Client: The target is an N-acetyltransferase domain-containing protein. The binder, an antibody Fv, covers a surface where helix, strand and loop meet, and where hydrophobic patches lie beside arginines.
Target: MDIAQEETNTKGRYTATLDGHTGEMTYSRSSPHLIIVDHTFVPDALRGKGVGQALALHAIEEARKGSWKIIPLCPFMRAQVMRHPEWRDVIQG
Starting design, VH and VL: VH: EVQLVESGGGLVQPGGSLRLSCAASGFDVRYYEIHWVRQAPGKGLEWVAYIIAEYDFESYADSVKGRFTISADTSKNTAYLQMNSLRAEDTAVYYCARSYVSGRIRTFYWGQGTLVTVSS VL: DIQMTQSPSSLSASVGDRVTITCRASQSIYNFLAWYQQKPGKAPKLLIYSASSLQSGVPSRFSGSRSGTDFTLTISSLQPEDFATYYCQQLIGVPLTFGQGTKVEIK

The predicted pose of the binder on its target:
């Protein structure tokens, strides 16, 4: 699943488009080494298709590549992190 | 207006069961973390459990794992705490709370609490 | 798990006194800390969120500060209605954890 990313000033998002619908995960960048994930949205039409999980995994992979940490404030990302102990290398909190 | 109203507390024998309810209004319980926090008489606050109904996710404090079950009925906009195998140390006021996240800010909105007394 | 060590466990003070209460986190929680006031028979009342931001409707005599993993709640001039128990809570991780509480009593 292809994930697009944009970051303007200190705000950013990851987006996934499937079947004409778009899911997103939004974050704020506190420093080159820290982002705060505050919201995840997956349209009902994409429910059960793994879009949210793909967004979460992408955020983890990008944090590893870029050597930053993630604070998982949003409920979805926190649930994903709790289910994935192997992600703790890039999680703060 | 956001409100959380706990109910279902009462007196119960050790080893017994009780189900608490957290009726929510002013927001949809499906999309928020709903927490239970308890406070034994004269003691501090202890986190018990939370649920994210949208994602079927629950997590529990070690002190209640295997005995308590958190759930939600989104059609009734209500969360529940099923408490089994109750012990005297479970005696407490039980609060439900909603966690809210906006950008970099997280806050808790509290209900008024319901008293559970576990006594012979 | 993130441990919150709150001190003192109790203190006695007079109306008009400056009161300070501290919490130390066992690891970095950045600014994800709240301070609550609780009176007997009542739910906790939010005073400070994000370590230093005053909740709407809370008197300006309350303030919060952070130095690394050390957090302080200050009451600049204690009032009769401020005799209560105070708690800190970290909000960065799960389980969400609380300090043990500080009971502020009349001297």
């Amino acid at each position: 699943m292809d994930i697009a990313q944009e970051e303007t000033n200190t705000k950013g998002r990851y987006t996934a488009t499937l079947d004409g619908h778009t899911g997103e995960m939004t974050y704020s960048r506190s420093s080159p080494h820290l982002i705060i994930v505050d919201h995840t949205f997956v349209p009902d039409a994409l429910r059960g298709k793994g879009v949210g999980q793909a967004l979460a995994l992408h955020a983890i992979e990008e944090a590893r590549k870029g050597s930053w940490k993630i604070i998982p404030l949003c409920p979805f990302m926190r649930a994903q992190v709790m289910r994935h102990p192997e992600w703790r290398d890039v999680i703060q909190g | 207006e956001v409100q959380l109203v706990e109910s279902g507390g009462g007196l119960v024998q050790p080893g017994g069961s009780l189900r608490l309810s957290c009726a929510a209004s002013g927001f949809d319980v499906r999309y928020y973390e709903i927490h239970w926090v308890r406070q034994a008489p004269g003691k501090g606050l202890e986190w018990v459990a939370y649920i994210i109904a949208e994602y079927d996710f629950e997590s529990y404090a070690d002190s209640v794992k295997g005995r308590f079950t958190i759930s939600a009925d989104t059609s009734k906009n209500t969360a529940y705490l099923q408490m089994n195998s109750l012990r005297a140390e479970d005696t407490a006021v039980y609060y439900c709370a909603r966690s809210y996240v906006s950008g970099r800010i997280r806050t808790f909105y509290w209900g008024q609490g319901t008293l559970v007394t576990v006594s012979s | 798990d993130i441990q919150m060590t709150q001190s003192p466990s109790s203190l006695s003070a007079s109306v008009g006194d400056r009161v300070t209460i501290t919490c130390r986190a066992s690891q970095s929680i950045y600014n994800f800390l709240a301070w609550y006031q609780q009176k007997p028979g009542k739910a906790p009342k939010l005073l400070i969120y994000s370590a230093s931001s005053l909740q709407s409707g809370v008197p300006s005599r309350f303030s919060g500060s952070r130095s690394g993993t050390d957090f302080t709640l200050t009451i600049s001039s204690l009032q009769p209605e401020d005799f209560a128990t105070y708690y800190c809570q970290q909000l960065i991780g799960v389980p969400l954890t609380f300090g043990q509480g500080t009971k502020v009593e009349i001297k």
What holds the two together?

Consultant: VH lies over the target's helical Pro75, Phe76, Ala79 and Met82, with Glu33 forming a salt bridge to the target's Arg78. VH Arg104 reaches the strand and loop around the target's Ser28 and Ser30. VL sits mainly on the target's Ile71. Numbering is sequential along each chain. Structures and outcomes alike are computed, read from modelled complexes and how well their interfaces score, not measured; whether any design really binds is unknown.

Client: Take VL Ile92→Tyr, in CDR-L3. Ile92 rests on the target's Ile71, Gln92 and Gly93.

Consultant: The replacement is predicted to be strongly deleterious, so the working design stays as it is. The model finds no trustworthy placement for Tyr92, so its contacts can't be read. Perhaps the larger, more polar ring fits poorly where a compact hydrophobic side chain sat.

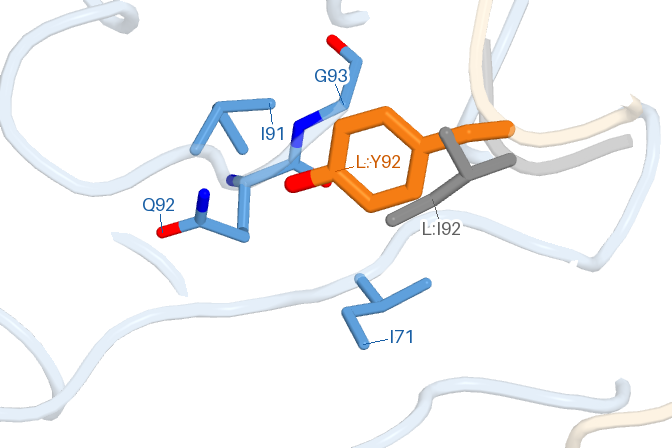
VL Ile92→Tyr laid onto the earlier design's pose, with the old side chain gray, the new one orange and the target's Ile71, Ile91, Gln92 and Gly93 blue. Each close-up shows one of several predicted models, with close polar atoms joined by dashes; some don't hold up in repeat predictions, and the text doesn't count them.

Client: Next, VH Tyr55→Arg in CDR-H2 plus VL Ser28→Asn in CDR-L1. Tyr55 lies against the target's Phe76 and its backbone hydrogen-bonds to Arg83; Ser28 only grazes the target's Gln92.

Consultant: This design ranks far worse and is dropped. Neither new residue has a dependable position. A likely problem is Arg55, which brings positive charge near the target's Arg83, but the pair isn't tested separately.

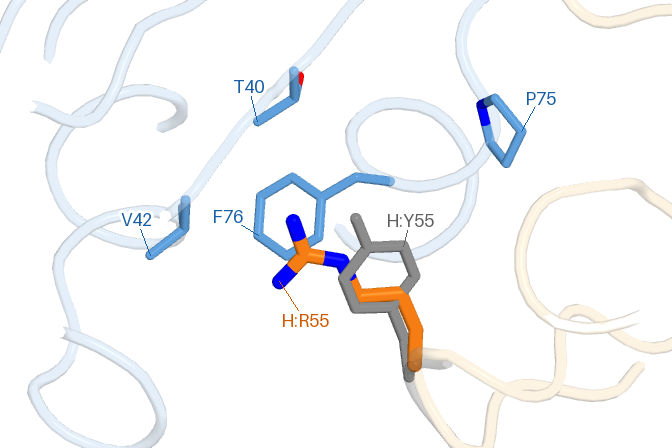
VH Tyr55→Arg laid onto the earlier design's pose, near the target's Thr40, Val42, Pro75 and Phe76.

Client: And VH Arg106→Trp in CDR-H3 plus VL Val94→Gln in CDR-L3? The Arg106 side chain hydrogen-bonds to the backbone of the target's Leu73, though it sits near the like-charged Arg78. Val94 also touches Arg78.

Consultant: Together they are predicted to diminish binding greatly, and the working design is unchanged. Both new side chains are left unplaced. Trp may be unable to replace the hydrogen bond Arg106 makes, though Gln94 could share the blame.

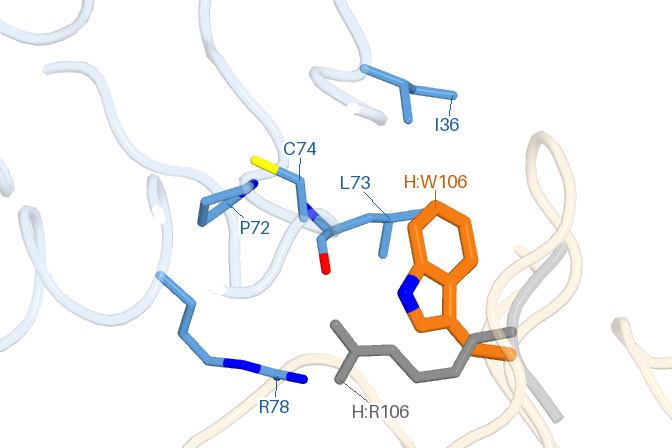
VH Arg106→Trp laid onto the earlier design's pose, with the target's Ile36, Pro72, Leu73, Cys74 and Arg78.

Client: What about VH Val101→Ile in CDR-H3 plus VL Val94→Tyr in CDR-L3? Val101 contacts the target's Asp38 and Leu73, and Val94 contacts Arg78.

Consultant: The pair is predicted to be neutral, and isn't carried forward. Ile101 keeps Leu73 but not Asp38, Tyr94 still meets Arg78, and VH Glu33 loses its salt bridge to Arg78. The contacts don't explain why those losses cost nothing.

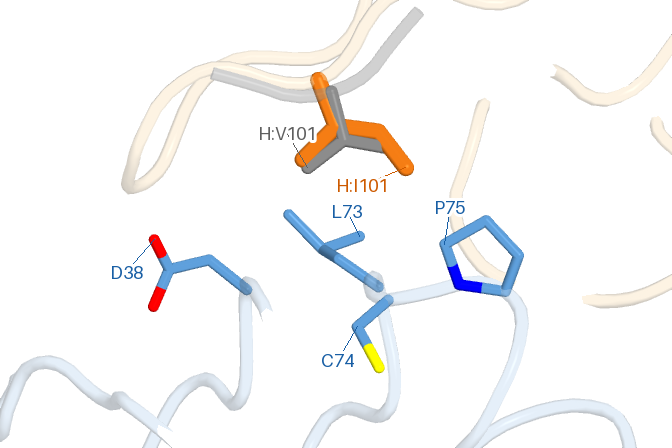
VH Val101→Ile, with the target's Asp38, Leu73, Cys74 and Pro75.

Client: Now VH Ile52→Phe, in CDR-H2, where Ile52 sits on the target's Pro75.

Consultant: Alone, it scores far above the working design and replaces it. Phe52 covers Pro75 and also reaches the target's Phe76, while VH Tyr50 now lies against Arg78 and Met82. The broader aromatic side chain probably suits this hydrophobic patch better.

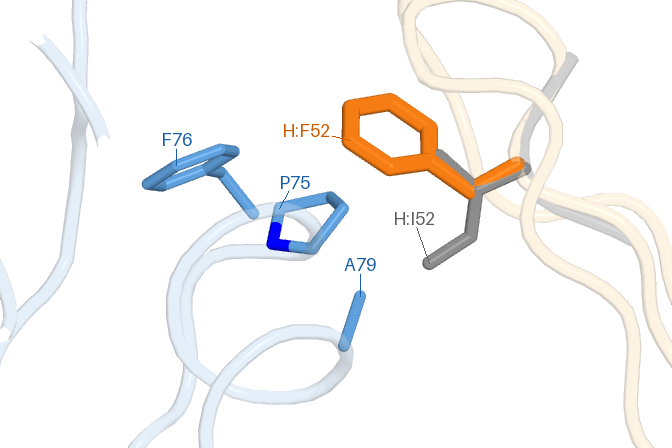
VH Ile52→Phe, with the target's Pro75, Phe76 and Ala79.

Client: With Phe52 in place, consider VL Leu91→Val plus VL Ile92→Phe, both in CDR-L3. Leu91 has no lasting target contact; Ile92 touches Ile71 and Gly93.

Consultant: By the model, this design is much less likely to bind, and it is set aside. Neither residue settles. Phe92 may be too bulky, as Tyr92 may have been, but Leu91→Val can't be excluded as a cause.

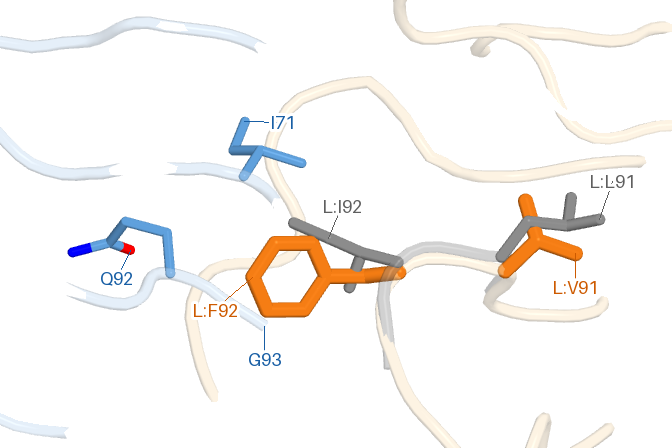
VL Leu91→Val and Ile92→Phe laid onto the earlier design's pose, with the target's Ile71, Gln92 and Gly93.

Client: Then VH Tyr50→Asn plus VH Asp56→Gly, both in CDR-H2. Tyr50 covers the target's Arg78 and Met82, while Asp56 makes only slight contact with Arg83.

Consultant: A large drop is predicted, so Tyr50 and Asp56 stay. No reliable contacts emerge for either newcomer. Asn is smaller and lacks an aromatic ring, so it probably covers less of the target, although the two changes aren't separated.

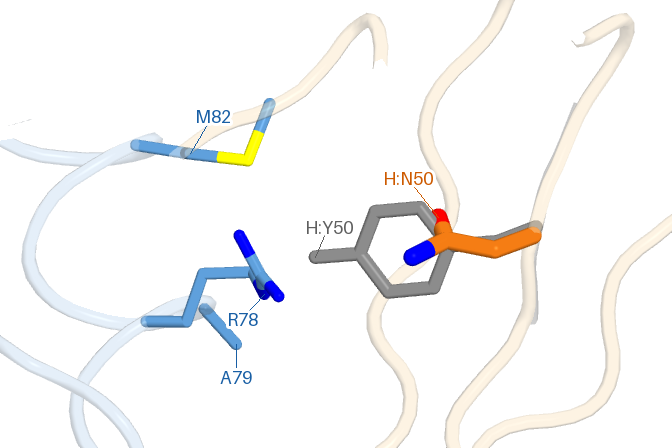
VH Tyr50→Asn laid onto the earlier design's pose, with the target's Arg78, Ala79 and Met82.

Client: How does VH Phe57→Gln in CDR-H2 plus VH Ile105→Trp in CDR-H3 do? Phe57 lies across the target's Ala79, Met82 and Arg83; Ile105 just brushes Leu73.

Consultant: It ranks far worse, and the working design stands. Gln57 gains a hydrogen bond to Arg83 and keeps Ala79, but loses Met82. Trp105 still only brushes Leu73, and VH Arg104 loses its hydrogen bond to the backbone of the target's Arg29. Polar Gln is probably a weak substitute for Phe beside Met82.

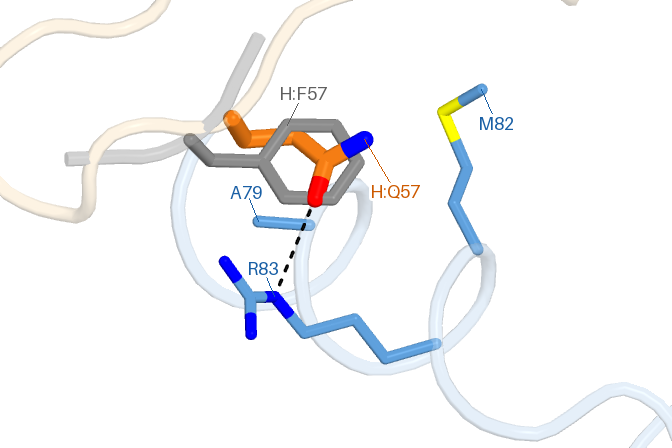
VH Phe57→Gln, with the target's Ala79, Met82 and Arg83.

Client: VH Tyr50→Val in CDR-H2 plus VL Ile92→Leu in CDR-L3? Tyr50 covers Arg78 and Met82; Ile92 covers Ile71 and Gly93.

Consultant: The pair is predicted to be highly deleterious and goes no further. Both positions become uncertain in the model. Val50 gives up the large aromatic surface of Tyr, a plausible cause, yet the result can't be assigned to either change.

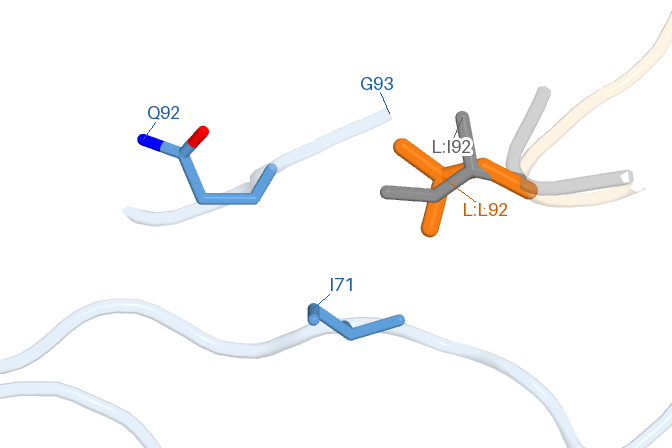
VL Ile92→Leu laid onto the earlier design's pose, with the target's Ile71, Gln92 and Gly93.

Client: A single replacement: VL Tyr30→Arg, in CDR-L1. Tyr30 rests on the target's Leu34, Ile71 and Gln92, and hydrogen-bonds to Gln92.

Consultant: It scores far below the working design, which keeps Tyr30. Arg30 has no clear resting place. A long, charged side chain is probably unwelcome beside Leu34 and Ile71.

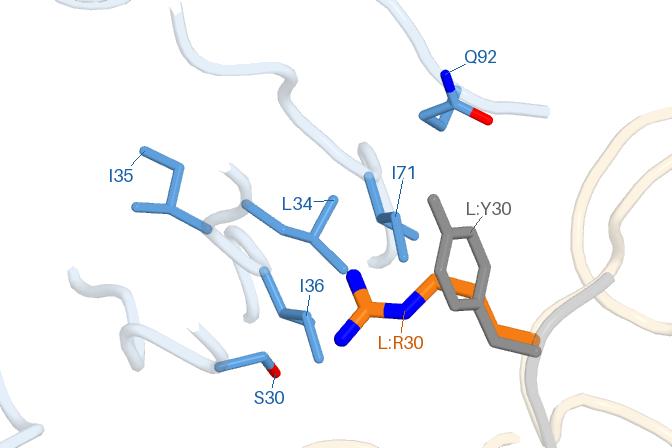
VL Tyr30→Arg laid onto the earlier design's pose, with the target's Ser30, Leu34, Ile35, Ile36, Ile71 and Gln92.

Client: VH Asp56→Ser plus VH Phe57→Arg, in CDR-H2. Asp56 lightly touches Arg83; Phe57 covers Ala79, Met82 and Arg83.

Consultant: Binding is predicted to be greatly diminished, and neither change is kept. The model can't fix either side chain. Arg57 would put like charge near the target's Arg83, a probable penalty, but Ser56 changes too.

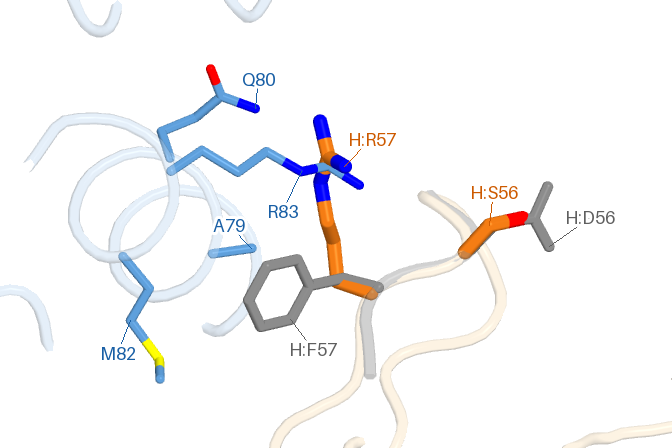
VH Asp56→Ser and Phe57→Arg laid onto the earlier design's pose, with the target's Ala79, Gln80, Met82 and Arg83.

Client: The same VH Asp56→Ser, now with VL Ile92→Met in CDR-L3. Asp56 has its slight contact with Arg83, and Ile92 sits on Ile71 and Gly93.

Consultant: Again the design ranks far worse, leaving the working design intact. Neither position is modelled with confidence. Met is hydrophobic too, so polarity doesn't explain the loss, and the contacts can't say which replacement matters.

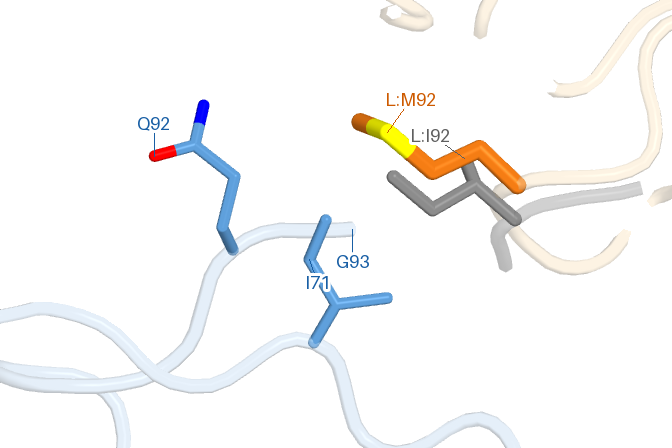
VL Ile92→Met, with the target's Ile71, Gln92 and Gly93.

Client: What if VH Asp56→Thr is made alone? Asp56 is the CDR-H2 residue that only skims Arg83.

Consultant: It is predicted to be neutral, so Asp56 remains. Thr56 forms a hydrogen bond to Arg83 through its backbone. Since that bond doesn't use the side chain, the residue's identity may matter little here.

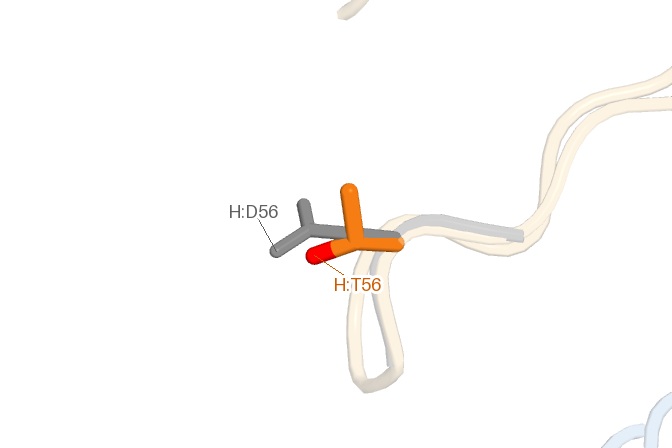
VH Asp56→Thr, with no target residue close enough to be drawn.

Client: VH Glu33→Asp in CDR-H1 plus VL Val94→Phe in CDR-L3? Glu33 touches Pro75 and holds Arg78 in a salt bridge; Val94 lies against Arg78 and Met82.

Consultant: The model makes this design much less likely to bind, and it is rejected. Neither new residue is placed convincingly. Asp keeps the negative charge but is shorter, so it may not reach Arg78 as well; Phe94 remains a possible cause.

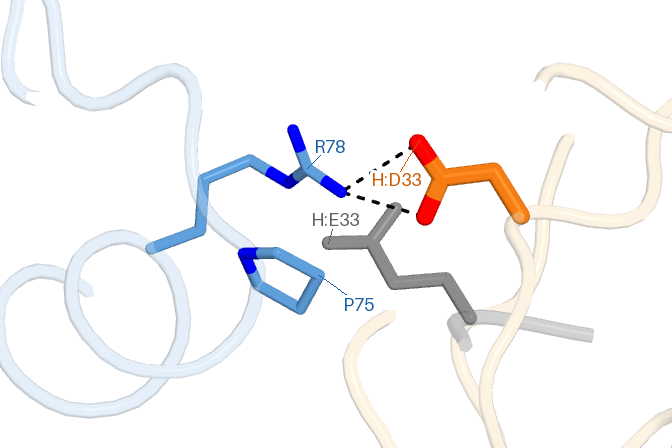
VH Glu33→Asp, with the target's Pro75 and Arg78.

Client: VH Arg104→Val, alone in CDR-H3. Arg104 hydrogen-bonds to Ser28, Ser30 and the backbone of Arg29, and also lies against Ser28, Ser30 and Ile36.

Consultant: The change is predicted to be severely deleterious; Arg104 stays. Val104 touches only Ile36, and VH Val101 loses Asp38. Val's side chain can't form hydrogen bonds, which probably accounts for much of the loss.

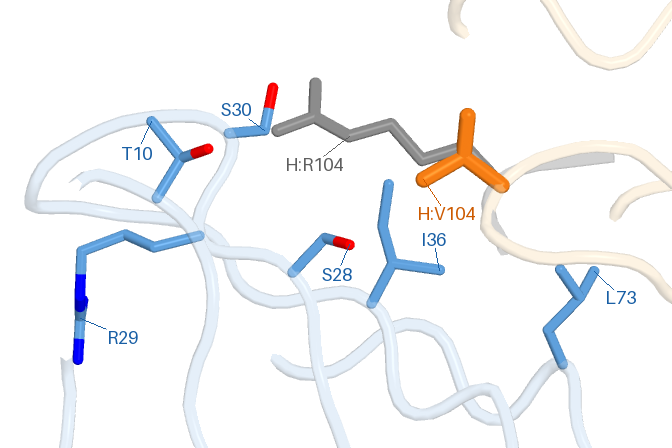
VH Arg104→Val, with the target's Thr10, Ser28, Arg29, Ser30, Ile36 and Leu73.

Client: VH Tyr31→Lys in CDR-H1 plus VH Phe57→Tyr in CDR-H2. Tyr31 has no stable target contact; Phe57 covers Ala79, Met82 and Arg83.

Consultant: This one ranks far below the working design and is discarded. Both new side chains lack a firm position. Tyr57 stays aromatic and Tyr31 wasn't in contact, so the contacts don't explain the size of the drop.

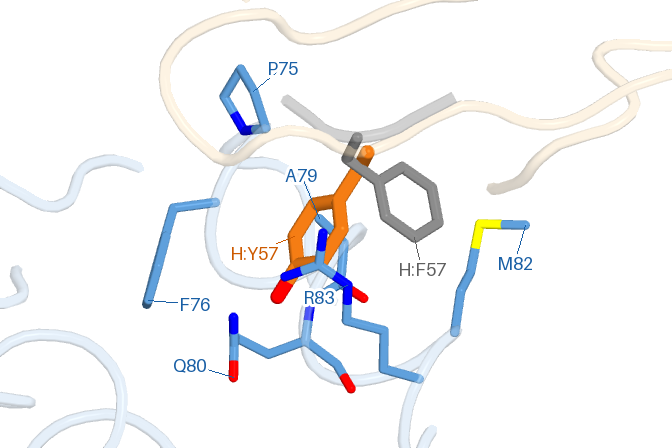
VH Phe57→Tyr laid onto the earlier design's pose, with the target's Pro75, Phe76, Ala79, Gln80, Met82 and Arg83.

Client: VH Phe52→Leu in CDR-H2 plus VL Val94→Trp in CDR-L3? Phe52 covers Pro75 and Phe76; Val94 covers Arg78 and Met82.

Consultant: A large loss is predicted, and Phe52 and Val94 are retained. Leu52 keeps Pro75 but not Phe76. Trp94 holds both of its contacts, yet VH Glu33 and Tyr50 no longer rest on Arg78, and VH Val101 leaves Asp38. Leu's smaller, non-aromatic side chain is a likely contributor, not a proven sole cause.

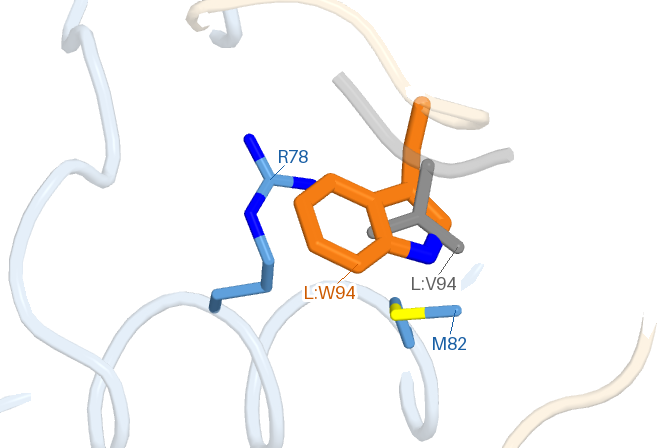
VL Val94→Trp, with the target's Arg78 and Met82.

Client: VH Tyr31→Met in CDR-H1 plus VL Tyr30→Asn in CDR-L1. Tyr31 makes no lasting contact; Tyr30 covers Leu34, Ile71 and Gln92, with a hydrogen bond to Gln92.

Consultant: The pair is predicted to be beneficial, by a plain rather than a large margin, and both changes enter the working design. Met31 still has no lasting contact, Asn30 keeps only Ile71, and VH Tyr50 loses Met82. With fewer contacts listed, the gain is unexplained, and neither change can claim it.

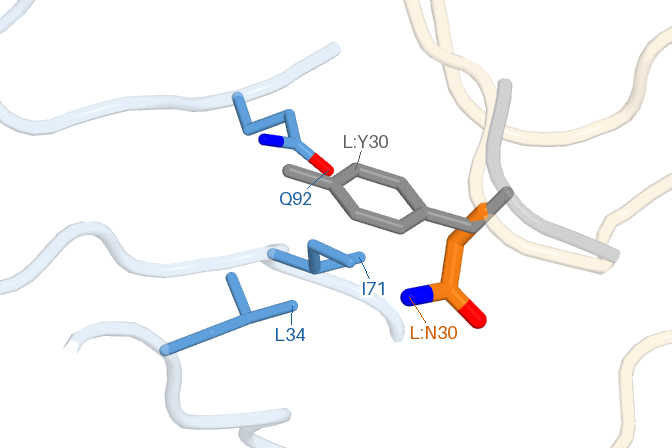
VL Tyr30→Asn, with the target's Leu34, Ile71 and Gln92.

Client: Which design is best overall, then?

Consultant: The one carrying VH Ile52→Phe, VH Tyr31→Met and VL Tyr30→Asn. It ranks far better than the start, with moderate confidence in its modelled interface.
Final design, VH and VL: VH: EVQLVESGGGLVQPGGSLRLSCAASGFDVRMYEIHWVRQAPGKGLEWVAYIFAEYDFESYADSVKGRFTISADTSKNTAYLQMNSLRAEDTAVYYCARSYVSGRIRTFYWGQGTLVTVSS VL: DIQMTQSPSSLSASVGDRVTITCRASQSINNFLAWYQQKPGKAPKLLIYSASSLQSGVPSRFSGSRSGTDFTLTISSLQPEDFATYYCQQLIGVPLTFGQGTKVEIK

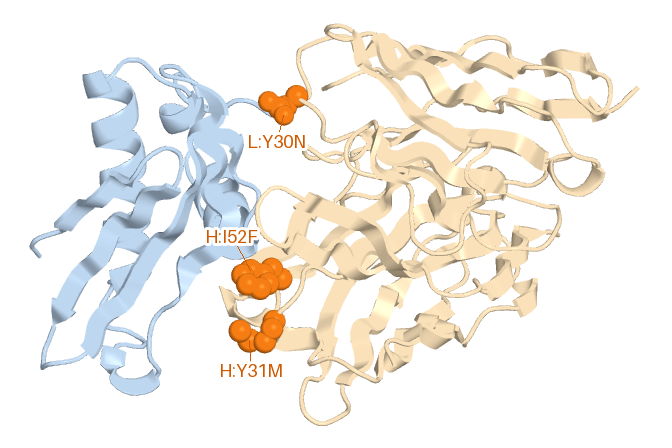
The whole final complex, with the target pale blue, the binder pale orange and the side chains that differ from the start shown as orange spheres.

Client: What does this target want from a binder?

Consultant: The predictions favor an aromatic side chain at VH 52, over the target's Pro75 and Phe76; Phe there is the clearest gain. They also favor keeping Tyr50 and Phe57 in VH, beside Arg78, Ala79 and Met82, though every change at those two positions came with another.

At VH 104, the predictions favor a long side chain able to hydrogen-bond near Ser28, even though the final model shows only packing there. Keeping VH Arg106 for the Leu73 backbone and VH Glu33 for Arg78 looks sensible, but neither is tested alone.

In VL, Ile92 is best left alone: Tyr fails by itself, and Phe, Leu and Met fail in pairs. VL 30 accepts Asn alongside VH Met31 but not Arg. VH 56 is tolerant, at least of Thr. VL 94 is unresolved, since Tyr is neutral in one pair while Gln, Phe and Trp sit in losing ones.

Above all, avoid adding positive charge near the target's Arg83 or its hydrophobic strand, and avoid trimming the aromatic cover over its helix.